A phenylalanine on a helix of prefoldin subunit 3, from Fungi incertae sedis, marks the site that this nanobody is modelled to cover. Structures and outcomes alike are computed, and none is measured.

The target: MSETRQATDKPNSSAEAVLETNPRGIPKVQFVENVEEFISKSSAPVEVTLGKFQETVAKYKFMEINFLNRKKGLELKIPEISKTLTVVEYLVSKQDSDEPIETTFELNDTLWANATIKSTKTVNLWLGANVMLEYTLQEAKELLENKLDTNQNALKNVLEDLEFLREQVTTMEVNIARVYNWDVKRRRTLKTTSTV

The starting nanobody: QVKLEESGGGLVQAGRSLRLSCAASEHFSSLEMMGWFRQAPGKERESVAVIWLGSGSTSYADSVKGRFTISRDNAKKTLYLQMNSLKPEDTAVYYCAAIEKDSPSSVSWGQGTQVTVSS

Modelled complex:
């Protein structure tokens, strides 16, 4: 429908059309600069406004819980990938040597055995889901480098988003306190003017 | 956006049990996380219990650990909160929340269900 004659309902359309977000689309909250002006424009009771602000805080805190879980997962995965890559890089450095690699093999937490690894041009990588595939040392290195880079970038984004969410929660908590204090003062003024 | 509808609230004596339900409009395979929040009059809305639907991992607020259990029924698209050993402090409006996998920056809320625990 191309009807454009809703002028009485359009005072908020520009505010709705100007939605500022962080790079991943999380909306930025607005600081309430002038509480009296904000409340008068809303036409809603103060209690309704405070309720909506508290709902917004809860929304951002729920997102924060999810992002903290994503952070934990990445923080466990990245060292595992990095350690595996380090071993593959060592094998690459030794691939042209005829000398066997002398090492120790863990049989149990406190028991180790001497081991000899023949020089090799391939490794087998456990890919998950009961899949293990053979790769050349160079293929394994490139795979792990790409996986590490992908996971490191994901962690960077999660850390940025967590910081952003903390800022939004703080801003909303300040907004709540300012509206609450304004309302307490307003009610004390009304009580004073109505006293005989 | 997933639609959420809570039920099962009511008045209950302290020490008794209550089970809340939250019906979702979408299959849980499209959701990353669900949870229960509560809000008492004049207080912040606080997290009570959450579940990550892929792994099945859960997390609980300290004030409810050992008393409340979050669970789900994938076939019914329903989240549950089993509340045992209820205390007057548990009196609040309880809200169901969800985050979709493909919209992690948005949160869906239910309308809330009142739980009142009398001493």
């Amino acid at each position: 429908m191309s009807e454009t004659r809703q002028a009485t309902d359009k005072p908020n359309s520009s505010a709705e059309a100007v939605l500022e977000t962080n790079p991943r689309g999380i909306p930025k909250v607005q600081f309430v600069e002038n509480v009296e002006e904000f409340i008068s424009k809303s036409s809603a009771p103060v209690e309704v406004t405070l309720g909506k602000f508290q709902e917004t805080v809860a929304k951002y805190k729920f997102m924060e819980i999810n992002f903290l879980n994503r952070k934990k997962g990445l923080e466990l995965k990245i060292p595992e990938i990095s350690k595996t890559l380090t071993v593959v890089e060592y094998l690459v450095s030794k691939q042209d040597s005829d000398e066997p690699i002398e090492t120790t093999f863990e049989l149990n937490d406190t028991l180790w055995a001497n081991a000899t690894i023949k020089s090799t041009k391939t490794v087998n990588l456990w890919l998950g889901a009961n899949v293990m595939l053979e790769y050349t040392l160079q293929e394994a290195k490139e795979l792990l480098e790409n996986k590490l880079d992908t996971n490191q970038n994901a962690l960077k984004n999660v850390l940025e988003d967590l910081e952003f969410l903390r800022e939004q929660v703080t801003t909303m908590e300040v907004n709540i306190a300012r509206v609450y204090n304004w309302d307490v003062k307003r009610r004390r003024t009304l009580k004073t003017t109505s006293t005989v | 956006q997933v639609k959420l509808e809570e039920s099962g609230g009511g008045l209950v004596q302290a020490g008794r049990s209550l089970r809340l339900s939250c019906a979702a409009s979408e299959h849980f395979s499209s959701l990353e996380m669900m949870g229960w929040f509560r809000q008492a009059p004049g207080k912040e809305r606080e997290s009570v219990a959450v579940i990550w639907l892929g792994s099945g991992s859960t997390s609980y607020a300290d004030s409810v650990k050992g008393r409340f259990t979050i669970s789900r029924d994938n076939a019914k698209k329903t989240l549950y909160l089993q509340m045992n050993s209820l205390k007057p402090e548990d009196t609040a409006v309880y809200y169901c929340a969800a985050i979709e996998k493909d919209s992690p920056s948005s949160v869906s809320w239910g309308q809330g269900t009142q739980v009142t625990v009398s001493s």

Numbering runs sequentially along each chain, with no antibody scheme. That phenylalanine is the target's Phe62, initially surrounded by the binder's Met33, Phe37, Val50, Ala97, Ile99 and Val107. Every replacement is made in the binder and compared with the template, the best design so far.

In the model, does p.Trp52Phe tighten or loosen the complex? It loosens it greatly. Trp52, in CDR2, rests against the target's Ile65 and Asn69 and hydrogen-bonds to Asn66. Phenylalanine is smaller and cannot make that bond, which may be why no reliable pose emerges.

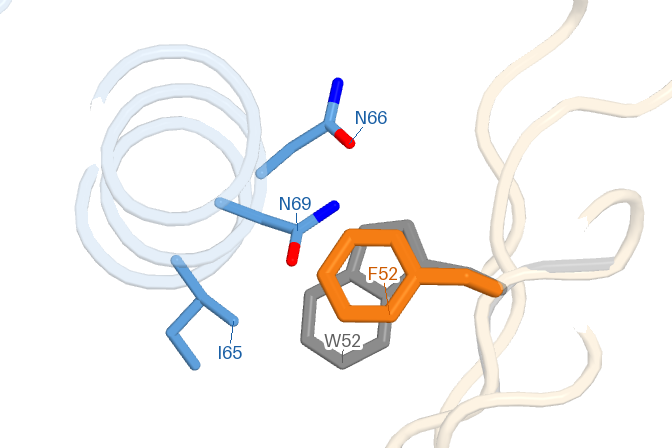
p.Trp52Phe is laid onto the template's pose beside Ile65, Asn66 and Asn69, with the old side chain gray, the new one orange and the target's residues blue. The close-ups each come from a single predicted structure, whose polar contacts are dashed; the text counts only contacts that most of the models share.

How would you categorise p.Ser105Leu, in CDR3? As affinity-enhancing in the prediction, so it enters the template. Serine lies against the target's Ile26, while leucine reaches Gly25 and Met63 as well. Covering more of this nonpolar patch probably outweighs the packing lost elsewhere, between the binder's Glu32 and Arg45 and the target's Asn66 and Glu55, respectively.

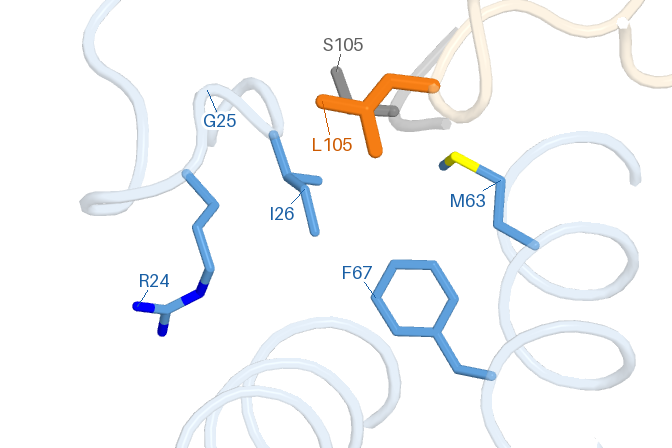
p.Ser105Leu is shown with the target's Gly25, Ile26 and Met63.

Is p.Glu32Val with p.Val107Ile an improvement or a regression? A large predicted regression, with no dependable placement. Glu32, in CDR1, hydrogen-bonds to the target's Asn66, which valine's side chain cannot do. Val107, in CDR3, sits against the target's Lys59 and Phe62, where isoleucine might be cramped. Either could be responsible.

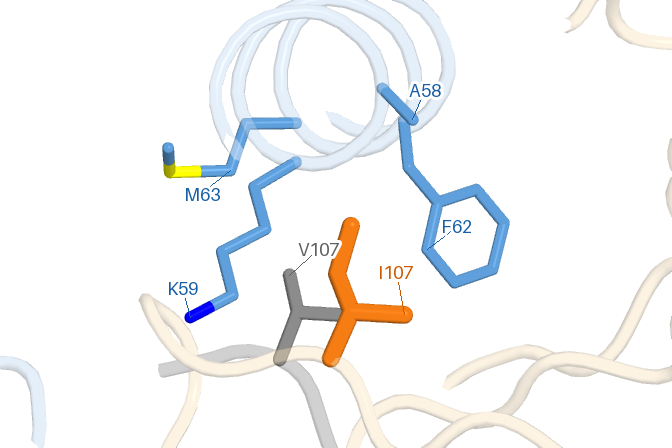
p.Val107Ile is shown with the target's Lys59, Phe62 and Met63.

Should p.Gly35Asn with p.Trp52Tyr be avoided? Yes, predicted binding drops steeply, and the model cannot settle on a complex. Gly35, in CDR1, just grazes the target's Phe62, so asparagine may push a polar group into a tight space. Tyrosine simultaneously removes the indole that bonds to the target's Asn66.

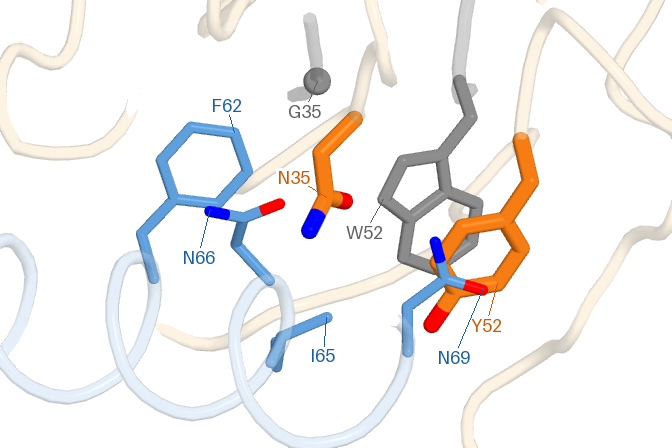
p.Gly35Asn and p.Trp52Tyr are shown with the target's Phe62, Ile65, Asn66 and Asn69.

Can you tell me whether p.Gly35Met binds more tightly or more loosely than the template? Far more loosely, by computation, and without a trustworthy pose. Methionine would ordinarily suit an aromatic neighbour such as the target's Phe62. Its failure alone suggests that glycine's faint contact reflects a lack of room.

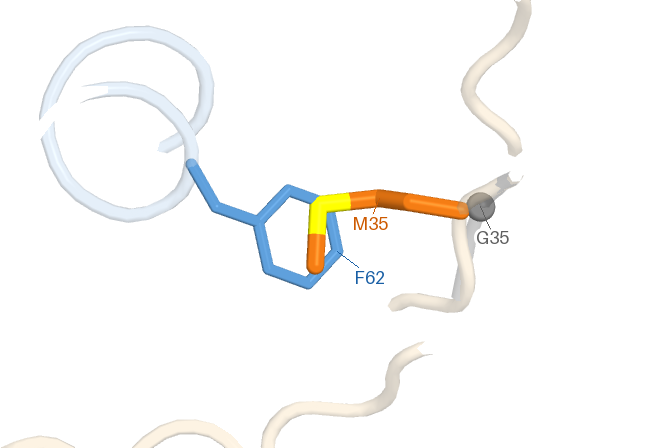
p.Gly35Met is laid onto the template's pose beside the target's Phe62.

In what direction would p.Trp52Phe with p.Leu105Ile move binding? Sharply downward in the model, leaving the pose uncertain. Isoleucine branches nearer the backbone and may not reproduce leucine's fit against the target's Gly25, Ile26 and Met63. But Phe52 has already fared badly alone, so we learn little about isoleucine.

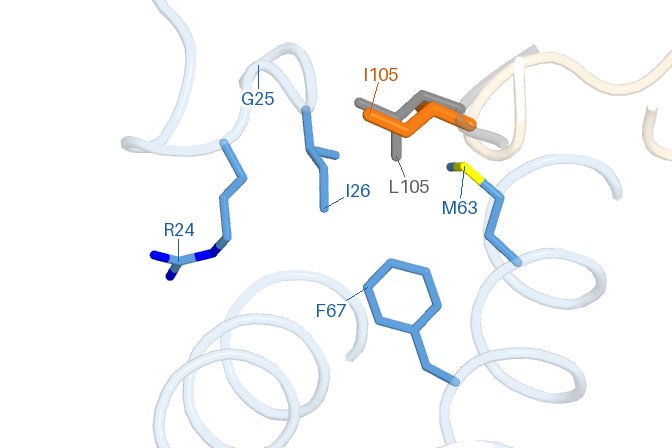
p.Leu105Ile is laid onto the template's pose near the target's Gly25, Ile26 and Met63.

Do p.Trp52Tyr and p.Ile99Thr together tighten or loosen the modelled complex? They loosen it. Tyr52 keeps the target's Asn69 but gives up Ile65 and the bond to Asn66. In CDR3, the smaller, more polar Thr99 keeps the target's Phe62 but loses Met63. New packing by the binder's Met33 and Pro104 apparently cannot compensate, especially as its Glu32 also lets go of the target's Asn66.

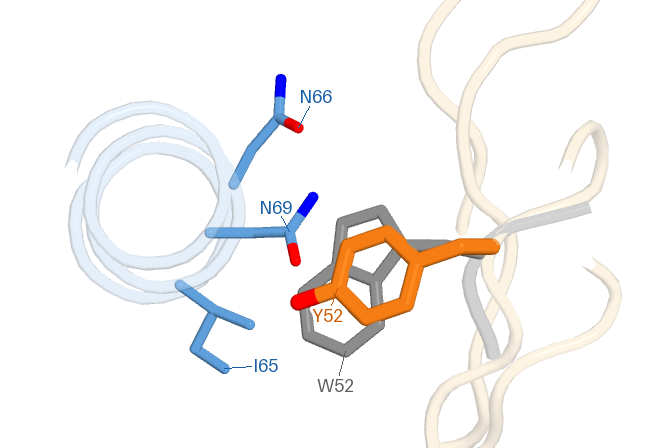
p.Trp52Tyr is shown with the target's Ile65, Asn66 and Asn69.

Is p.Glu32Lys affinity-enhancing, affinity-reducing or neutral? Affinity-reducing, as computed. Glutamate accepts a hydrogen bond from the target's Asn66, whereas lysine only brushes that residue. Placing a positive charge near the target's Arg70 may add to the cost.

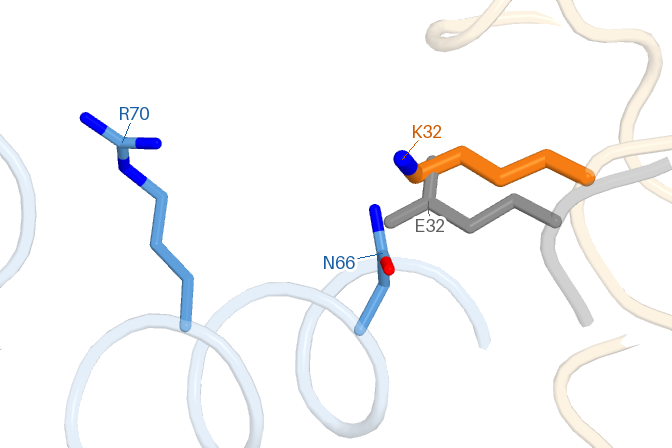
p.Glu32Lys is shown with the target's Asn66 and Arg70.

Does p.Val50Ile with p.Trp52Lys advance on the template or fall behind? It falls far behind in predicted binding, and no convincing pose is found. Isoleucine adds bulk where Val50, in CDR2, meets the target's Phe62. Lysine puts a flexible, charged chain where a flat ring covered the target's Ile65 and Asn69. Their effects cannot be separated.

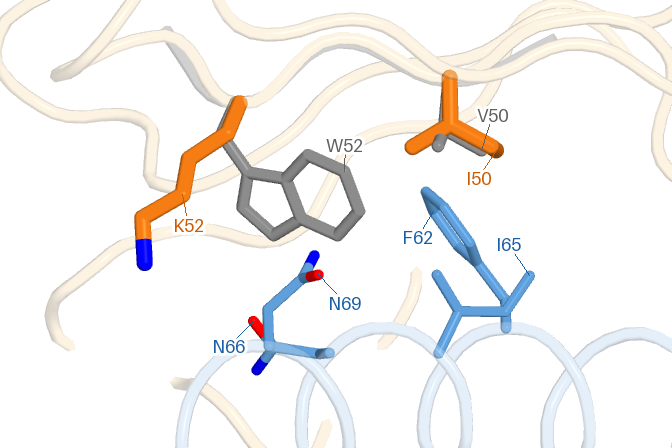
p.Val50Ile and p.Trp52Lys are shown with the target's Phe62, Ile65, Asn66 and Asn69.

Should we steer clear of p.Ile99Val with p.Pro104Gly? Yes, expected binding falls heavily, and the docking becomes unreliable. Valine shortens a side chain that spans the target's Phe62 and Met63. Pro104 hardly reaches Met63, but its ring may stiffen CDR3 in a way glycine cannot.

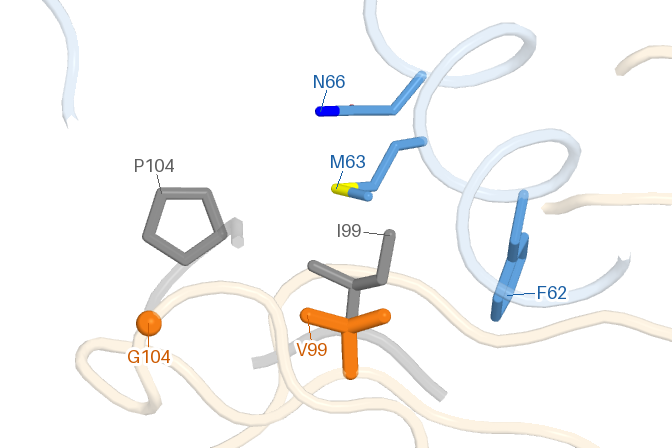
p.Ile99Val and p.Pro104Gly are shown with the target's Phe62, Met63 and Asn66.

Would you say p.Val50Met with p.Leu105Pro holds the target more tightly or more loosely? Much more loosely in the prediction, with the binder's position unresolved. Methionine may be too long for valine's place against the target's Phe62. Proline constrains the backbone and lacks leucine's reach across the target's Gly25, Ile26 and Met63.

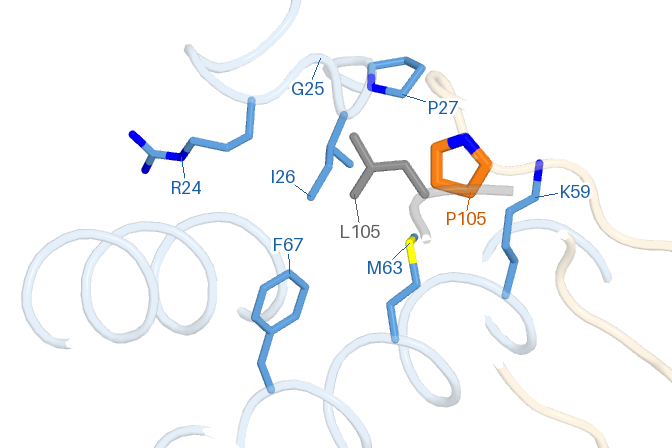
p.Leu105Pro is shown with the target's Gly25, Ile26, Pro27 and Met63.

Which way would p.Ser57Ile with p.Ala97Thr move binding? Upward, according to the model, and both join the template. Position 57, in CDR2, makes no lasting contact before or after. Thr97, in CDR3, meets the target's Phe62 as alanine did, while the binder's Leu105 loses the target's Met63. Threonine may fill its space better, but the contacts do not explain the gain.

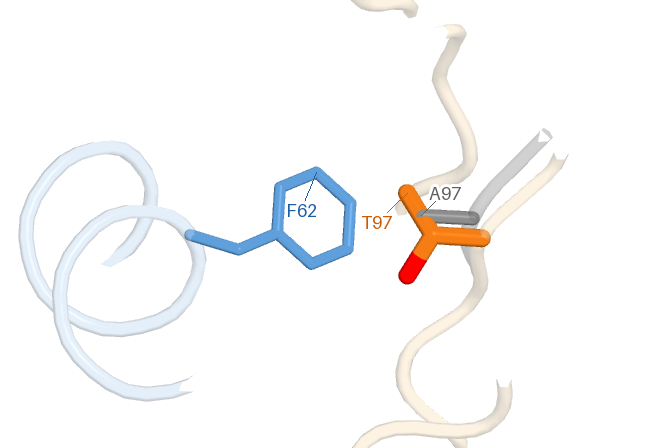
p.Ala97Thr is shown with the target's Phe62.

Do p.Glu32Asp and p.Pro104Glu tighten or loosen the predicted complex? They loosen it greatly. Asp32 preserves glutamate's hydrogen bond to the target's Asn66 and its salt bridge to Arg70. Glu104 adds another bridge to that arginine, which proline only skimmed. These contacts look favourable and leave the loss unexplained, though crowded negative charges or a floppier CDR3 could contribute.

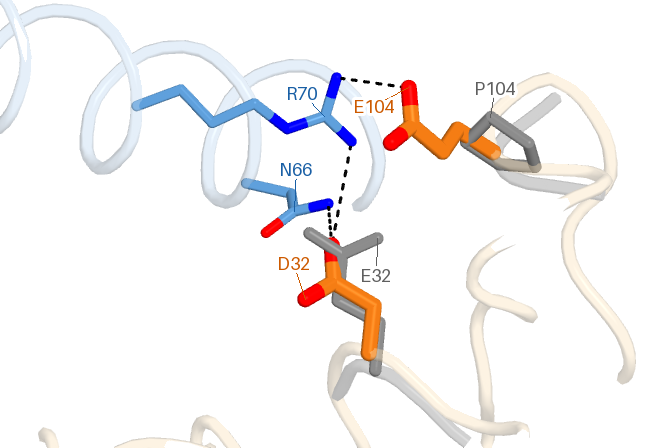
p.Glu32Asp and p.Pro104Glu are shown with the target's Asn66 and Arg70.

How would you classify p.Met33Tyr with p.Leu105Asn? As strongly affinity-reducing in the model, which finds no secure pose. Met33, in CDR1, fits against the target's Phe62, Ile65 and Asn66, where a rigid tyrosine might clash. Asparagine brings a polar amide to leucine's nonpolar contact with the target's Gly25 and Ile26.

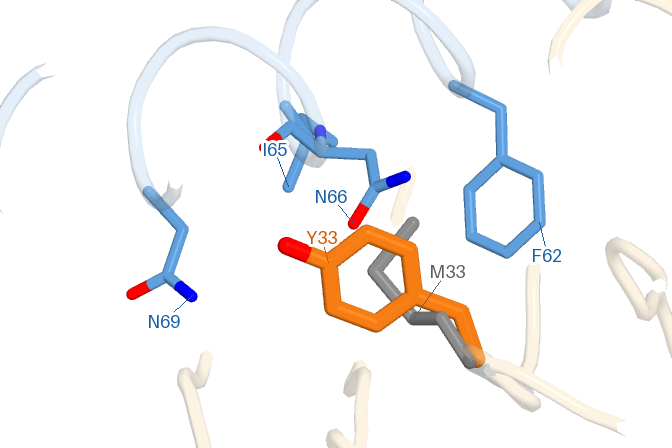
p.Met33Tyr is laid onto the template's pose beside the target's Phe62, Ile65, Asn66 and Asn69.

Is p.Met33Gly with p.Trp52His an improvement or a regression? A predicted improvement, and both are carried forward. Gly33 gives up methionine's packing, merely grazing the target's Phe62 and Asn66, and the binder shifts. His52 lies against the target's Asn66, Asn69 and Arg70, without tryptophan's hydrogen bond or its contact with Ile65.

The binder's Val50 now reaches the target's Ile65 and Asn66, and Glu32 trades its bond to Asn66 for packing on the target's Phe67. Polar links from the binder's Gln39 and Glu44 to the target's Gln54 and Lys61 disappear. Perhaps the smaller side chains let the helix settle differently, with a polar ring suiting its polar stretch, but neither replacement is tested alone.

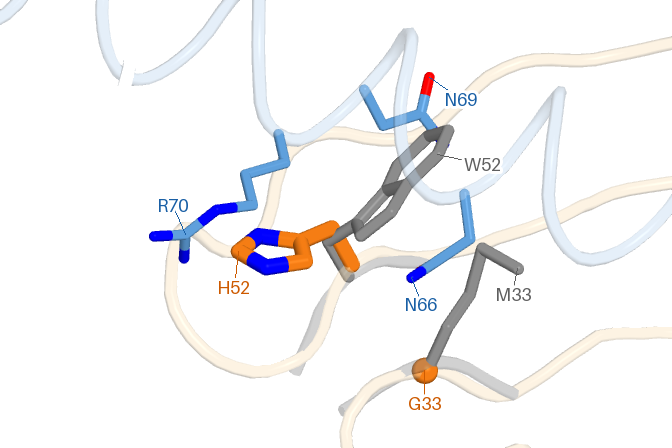
p.Met33Gly and p.Trp52His are shown with the target's Asn66, Asn69 and Arg70, the old binder laid onto the new pose.

Should p.Gly35Ala with p.Ser59Leu be avoided? Yes, computed binding drops. Ala35 presses on the target's Phe62, while CDR2's Leu59 exchanges serine's hydrogen bond to the target's Asn69 for packing on Glu64. The pose moves again, gaining framework contacts with the target's Ile176 and Tyr180 but separating the binder's Phe37 from Phe62. Crowding or the missing bond could be the cause.

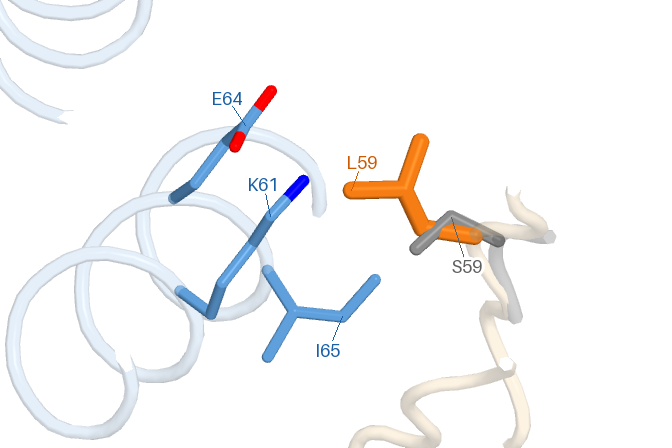
p.Ser59Leu is shown with the target's Lys61, Glu64 and Ile65, the old binder laid onto the new pose.

Can you tell me whether p.His52Thr with p.Thr97Leu binds more tightly or more loosely? Far more loosely, the model predicts, and it offers no credible arrangement. Threonine may be too short to cover the target's Asn66, Asn69 and Arg70 as histidine does, and leucine may overfill the space beside its Phe62.

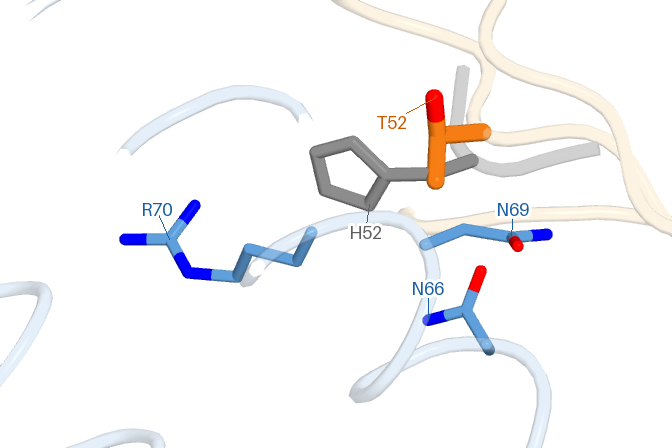
p.His52Thr is laid onto the template's pose beside the target's Asn66, Asn69 and Arg70.

In what direction would p.Ser59Val move binding? Steeply downward in the prediction. Valine touches the target's Ile65 but cannot keep serine's hydrogen bond to Asn69. The binder's Val50 also loses its backbone bond to Asn69 and its contact with Asn66, and Glu32 leaves the target's Phe67. Serine's hydroxyl probably anchors this edge, consistent with the leucine result.

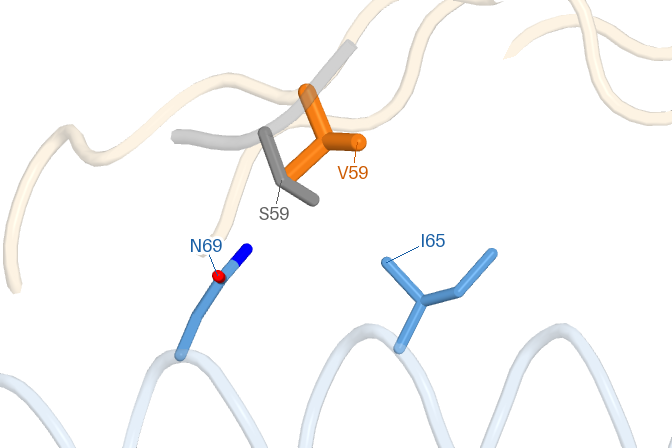
p.Ser59Val is shown with the target's Ile65 and Asn69.

The best design overall carries p.Met33Gly, p.Trp52His, p.Ser57Ile, p.Ala97Thr and p.Ser105Leu. Its modelled interface is confident, and its predicted binding is far better than the starting nanobody's.

Its sequence: QVKLEESGGGLVQAGRSLRLSCAASEHFSSLEGMGWFRQAPGKERESVAVIHLGSGITSYADSVKGRFTISRDNAKKTLYLQMNSLKPEDTAVYYCTAIEKDSPLSVSWGQGTQVTVSS

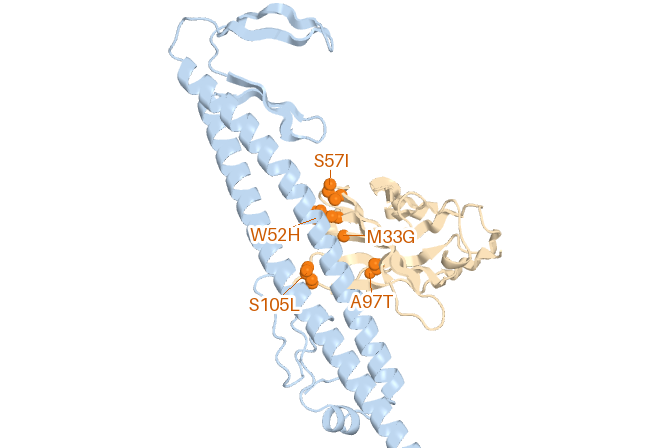
The final complex shows the target in pale blue and the binder in pale orange, with side chains that differ from the start as orange spheres.

What, then, does this target want? The predictions favour a close, mostly nonpolar cradle for its Phe62, formed by the binder's Phe37, Val50, Thr97, Ile99 and Val107, with glycine at 35 leaving room. They favour leucine at binder position 105, which finally packs against the target's Ile26 and Phe67 and bonds backbone to backbone with Gly25. Beside it, the binder's Pro104 rests on the target's Pro27.

Along the polar stretch of helix, they favour the binder's His52 paired with Gly33, a glutamate at 32, and Ser59 hydrogen-bonding to the target's Asn69. The binder's Ile57, initially out of contact, ends up against the target's Asn69, Lys72 and Gly73.

They count against methionine at binder position 35, lysine at 32, valine at 59 and, in the starting pose, phenylalanine at 52. Evidence from paired replacements also discourages shortening Ile99 or exchanging Pro104, even when the exchange buys a salt bridge.